A lone histidine stands among the many arginines of this site on a DUF429 domain-containing protein from Micrococcales. Facing it is a minibinder of 64 residues. Every structure and binding effect described here is computed, and none has been measured.

Target sequence: MTEPWKAEVFAGVDLAAEPGRTGFARLQRTPQGRVVVEDAGCGLADEELIEMLSGVSKAGIDVPFGWPVGFVDFLADHALEQHSAPMAADVRWRRGMVLRRTDQLVHQWCGLTPLSAAADRIAYPALRWAAVEARLRDRGMDCQRDGTGRVCEAYPAAALKVWQLPFRGYKRDVRLREDVVAGLNGRCAVDWNGYDSVCVASDDALDAVISALVAVEAADGRTRVPTAVEEKDALTEGWIHVPFGMVAV

Starting binder: RPGDEDMEYPDDIADTFKDDPNINEISFSEFRAAHKKFYEENGLEFDEDLARYTYMYFLLFYTD

Each variant is made from the best design so far, called the reference, and is compared with it. Edits always name binder residues.

Problem: In the binder's first helix, D12 forms a salt bridge with target R168. What does D12L do?

Solution: The variant ranks higher and becomes the reference. Leucine rests against R168, probably using the arginine's hydrocarbon stem, while binder D11 remains available to pair with its charge.

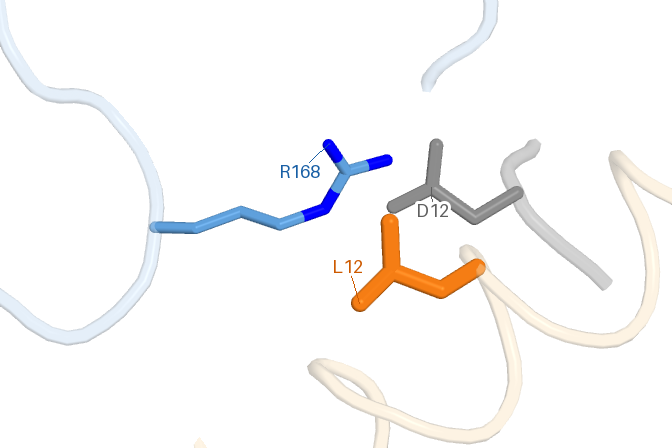
D12L beside target R168, with the old side chain gray, the new one orange and target residues blue. In every panel, a dashed line is a polar contact in that particular model; the text counts only contacts that most of the models share.

Problem: Binder R1 forms salt bridges with target D62 and E153, hydrogen-bonds to the backbone of A154 and touches V63, P64, I122 and Y155. How does R1E fare?

Solution: The model finds it less likely to bind. Glutamate keeps none of those contacts and lies near target D14, a like charge. This acidic patch appears to suit a positive side chain.

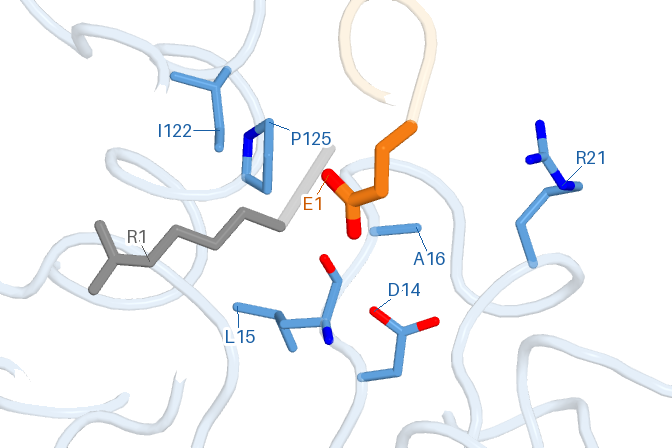
R1E, with the old binder laid onto the new pose, and target D14, L15, A16, R21, I122 and P125.

Problem: Suppose R1L puts an uncharged side chain in place of that same doubly salt-bridged arginine. What follows?

Solution: This variant ranks lower, so R1 stays. Leucine lies against target R121 and makes a backbone hydrogen bond with it. With no repulsion to blame, the likely cost is the loss of arginine's own contacts.

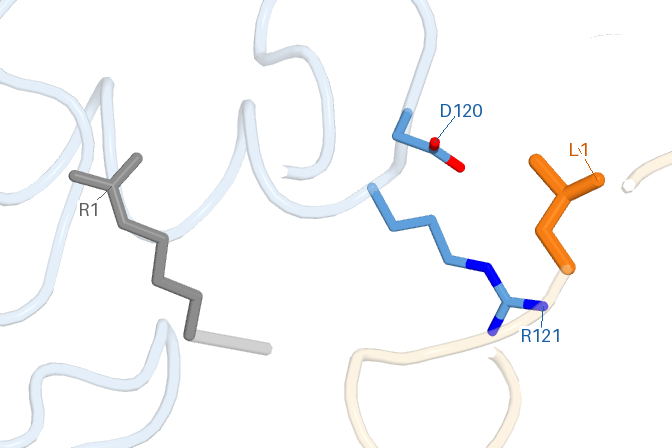
R1L, with the old binder laid onto the new pose, near target D120 and R121.

Problem: Binder P10, in the first helix, has no lasting contact with the target. What comes of P10F?

Solution: It is predicted to improve binding and is carried forward. The ring reaches target T113, adding contact where there was none. Removing proline, which cannot donate a backbone hydrogen bond, may also steady the helix.

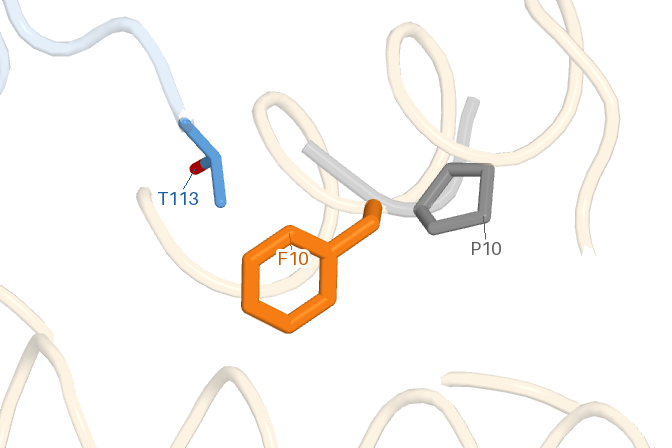
P10F next to target T113.

Problem: In the third helix, binder L60 nestles against target R95, V98 and L99, and its backbone hydrogen-bonds to R95. Where does L60A rank?

Solution: Lower than the reference, which keeps its leucine. Alanine retains the hydrogen bond and touches L99, but no longer fits against R95 or V98. A methyl group seems too small to cover this largely nonpolar surface.

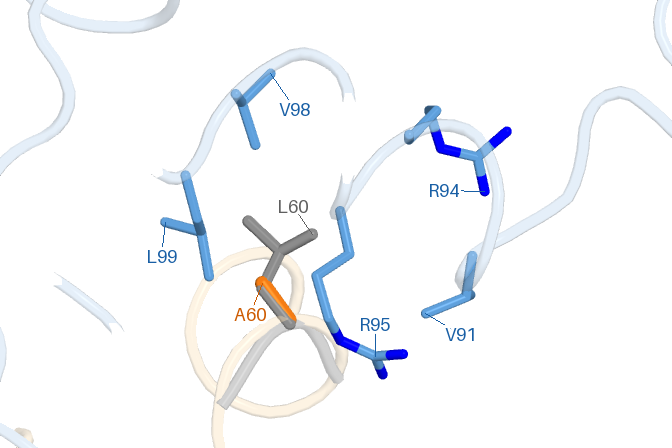
L60A among target V91, R94, R95, V98 and L99.

Problem: Binder M7 lies across T113 and L115 on a target loop. What is the effect of M7D?

Solution: By the model, the variant is far less likely to bind. Aspartate touches only L115, and binder D4 loses its salt bridge to target K171. Although the site is rich in positive charge, a carboxylate against leucine probably sheds water without gaining a partner.

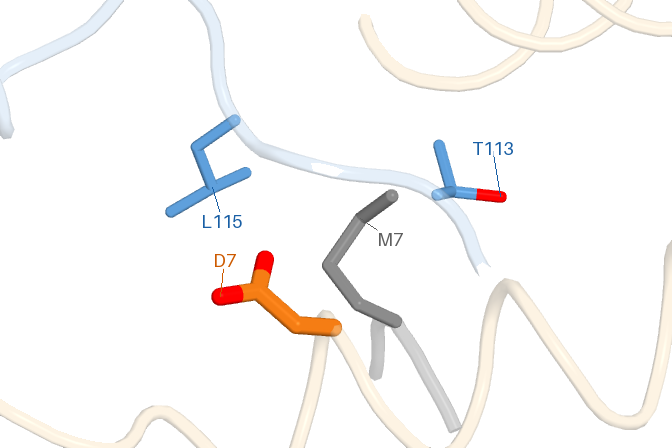
M7D at target T113 and L115.

Problem: Binder Y62 leans on the site's histidine, target H107. Does Y62W change the prediction?

Solution: The ranking is about the same, and tyrosine stays. Tryptophan meets H107 too and finds no further partner, so either ring seems to serve.

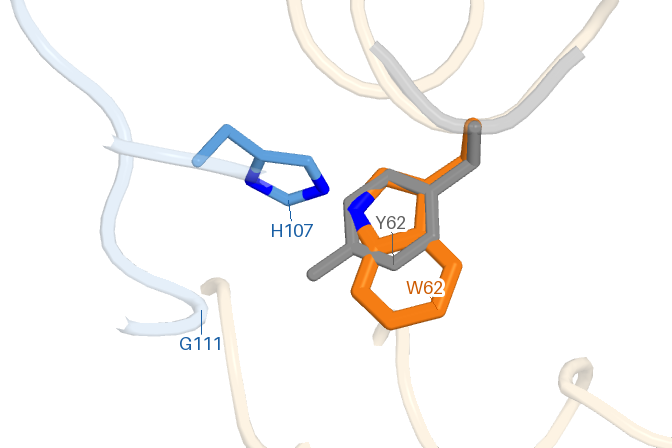
Y62W with target H107 and G111.

Problem: Binder E5 rests against target R172. What happens when E5K reverses its charge?

Solution: Predicted binding is essentially unchanged, and the edit is dropped. Lysine touches target K171 and R172 and makes a backbone hydrogen bond with the latter. Glutamate has no salt bridge in this reference, which may explain the tolerance.

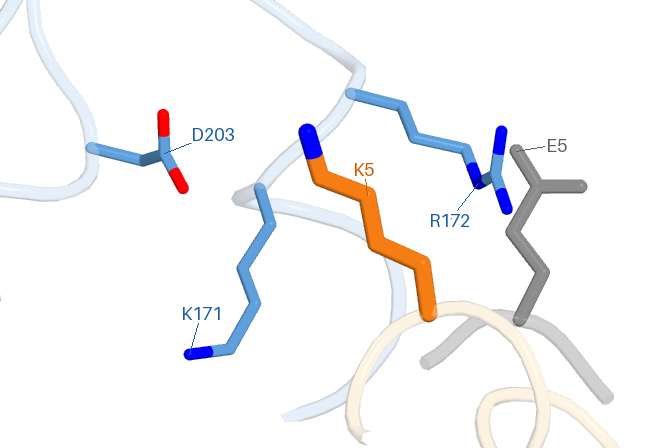
E5K near target K171, R172 and D203.

Problem: At the binder's C-terminus, D64 only grazes target R95. How does D64S compare?

Solution: It ranks about level with the reference and is not kept. Serine merely brushes target R92 and R95, so this position probably contributes little.

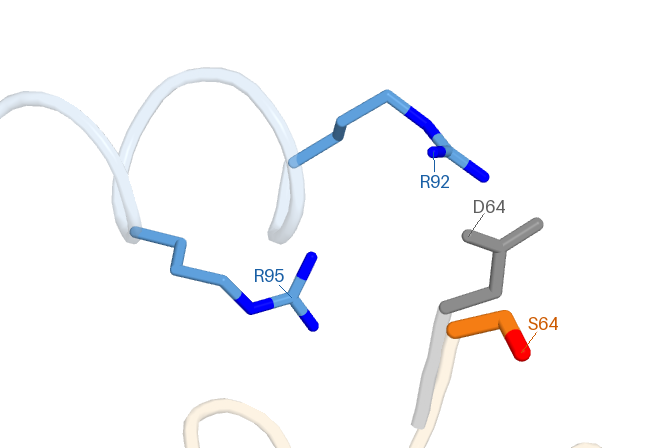
D64S beside target R92 and R95.

Problem: Binder M7 contacts target T113 and L115, while binder F61 sits among target L99, H107, T113 and P114. What does M7F/F61Y bring?

Solution: The pair ranks higher and becomes the reference. F7 keeps methionine's partners, offering them a flat, nonpolar face. Y61 keeps its own, reaches target D103 and hydrogen-bonds to the backbone of P114. Either edit could be responsible, since neither is tried alone.

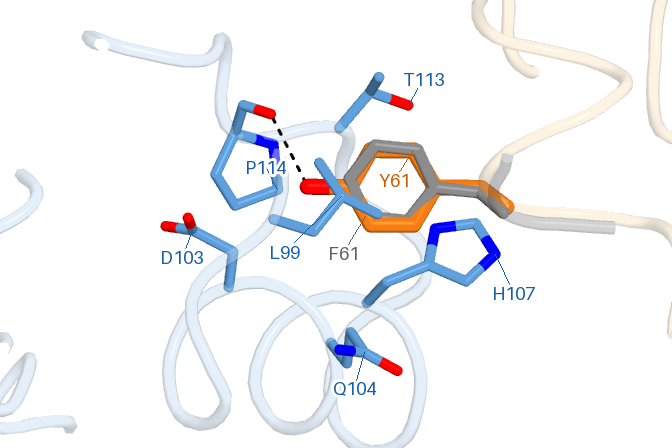
F61Y among target L99, D103, Q104, H107, T113 and P114.

Problem: Binder G3 skims target L115 and R121. Binder Y57 touches target T113, L115 and D120 and hydrogen-bonds to D120 and the backbone of S116. What about G3S/Y57W?

Solution: Together they are predicted to impair binding severely. S3 has no consistent contact, and W57 settles against target V98, L115, S116 and A119 with neither hydrogen bond. Binder R1 also loses its salt bridge to target D62. The missing tyrosine hydroxyl is a plausible cause, but losing glycine's flexibility could matter too.

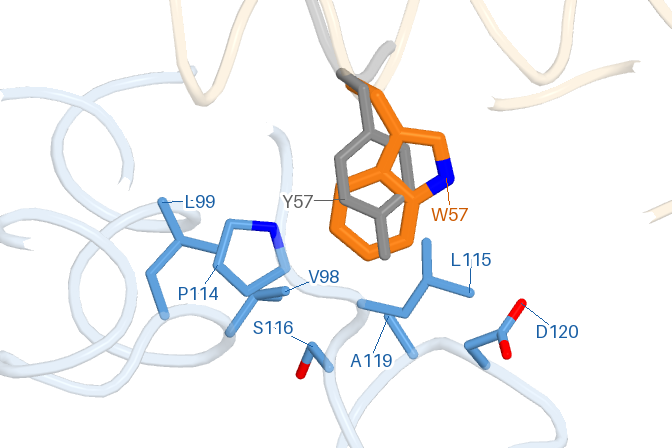
Y57W with target V98, L99, P114, L115, S116, A119 and D120.

Problem: Binder P2 fits against target R121, I122 and P125. How does P2W do?

Solution: It ranks lower, and proline is retained. Tryptophan makes only a backbone hydrogen bond to R121, and neighbouring R1 loses target D62 and V63. The compact proline probably both fills this spot and helps position the arginine.

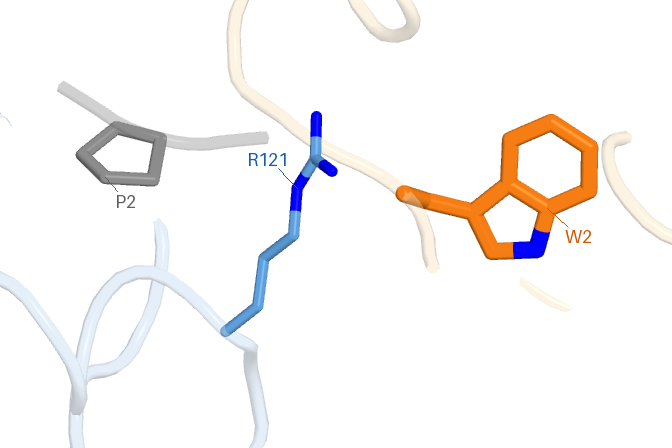
P2W, with the old binder laid onto the new pose, beside target R121.

Problem: Binder Y61 contacts target L99, D103, H107, T113 and P114, with a hydrogen bond to the P114 backbone. What does the model make of Y61E?

Solution: It finds the variant much less likely to bind. Glutamate keeps only L99 and H107 and loses the hydrogen bond. Besides filling less space, it brings negative charge toward D103, which is probably unfavorable.

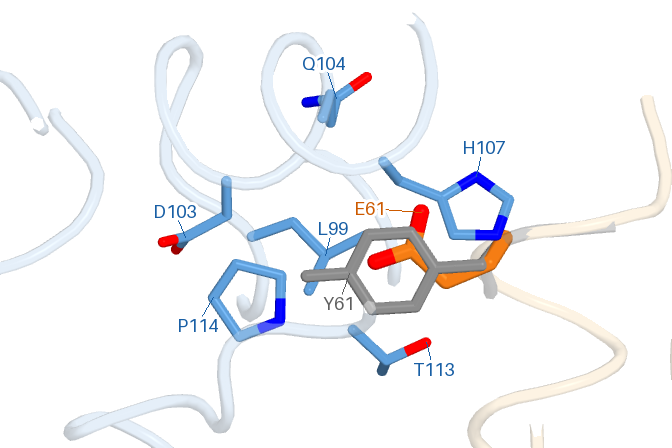
Y61E among target L99, D103, Q104, H107, T113 and P114.

Problem: Binder G3 lightly touches target L115 and R121, while binder L59 rests on target V91 and hydrogen-bonds through its backbone to R95. What results from G3D/L59F?

Solution: The variant ranks far lower. D3 gains a salt bridge to R121, but binder E5 and D6 lose theirs to that arginine. F59 keeps the backbone bond and loses V91. Acids competing for one partner, a poorly fitting ring or the loss of glycine could each contribute, and the pair cannot separate them.

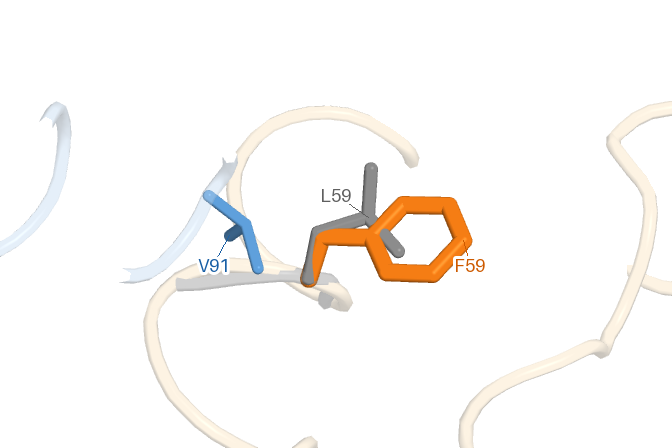
L59F near target V91.

Problem: Consider again binder Y61, wedged between the target's H107 helix and P114 loop. What is expected of Y61L?

Solution: The edit is predicted to impair binding, so Y61 stays. Leucine touches target L99, H107 and T113, but misses D103, P114 and the hydrogen bond. Its loss is milder than glutamate's, suggesting that nonpolar contact helps but a ring's reach helps more.

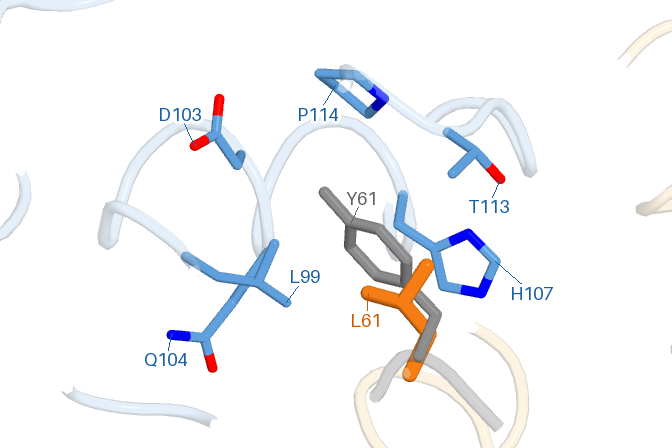
Y61L among target L99, D103, Q104, H107, T113 and P114.

Problem: Binder D6 forms a salt bridge with target R121, and binder F7 covers target T113 and L115. How does D6Q/F7Y rank?

Solution: It ranks lower and is set aside. Q6 offers R121 a hydrogen bond in place of the salt bridge. Y7 keeps L115, leaves T113 and hydrogen-bonds to target D120, while binder Y53 loses its own bond to D120. The new bonds seem only to replace existing ones, though neither edit can be singled out.

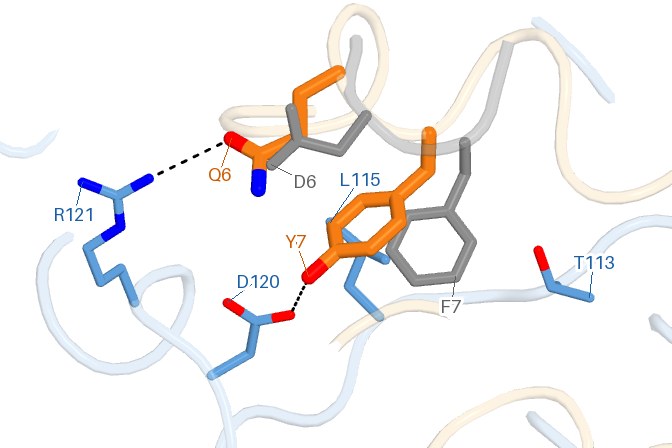
D6Q/F7Y with target T113, L115, D120 and R121.

The best design overall carries M7F/P10F/D12L/F61Y. It ranks far higher than the start, and its interface is predicted with confidence.

Final binder: RPGDEDFEYFDLIADTFKDDPNINEISFSEFRAAHKKFYEENGLEFDEDLARYTYMYFLLYYTD

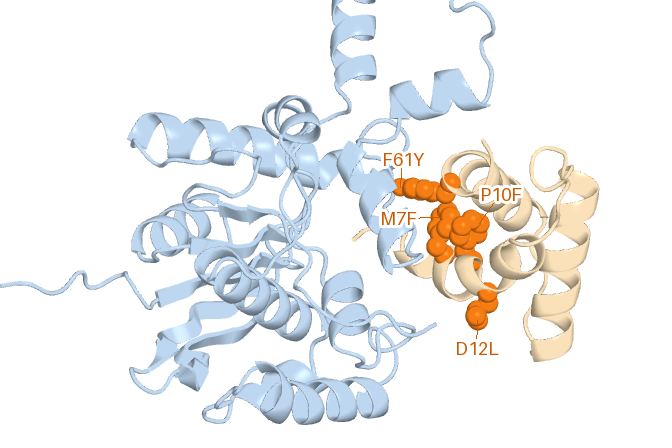
The final complex, with the target pale blue, the binder pale orange and side chains that differ from the start as orange spheres.

What, then, does this target want? The predictions favor arginine at binder position 1, facing target D62 and E153, followed by a compact proline. Along the first helix they favor nonpolar side chains: phenylalanine at 7 and 10 against the target's T113–L115 loop, and leucine at 12 against target R168. Binder acids at 4, 6, 8 and 11 pair with the surrounding lysine and arginines, though none is tested alone.

In the third helix, the predictions favor leucine at 60 against target V98 and L99, and tyrosine at 61 reaching target P114. Binder Y57, bonded to target S116 and D120, appears worth keeping along with L59 and G3, but that evidence comes only from paired edits. Positions 5, 62 and 64 tolerate the substitutions tried.

The model chiefly disfavors acids at 7 and 61, despite the site's positive charge. It also counts against replacing R1, putting a bulky ring at 2, and shortening the side chains at 60 and 61.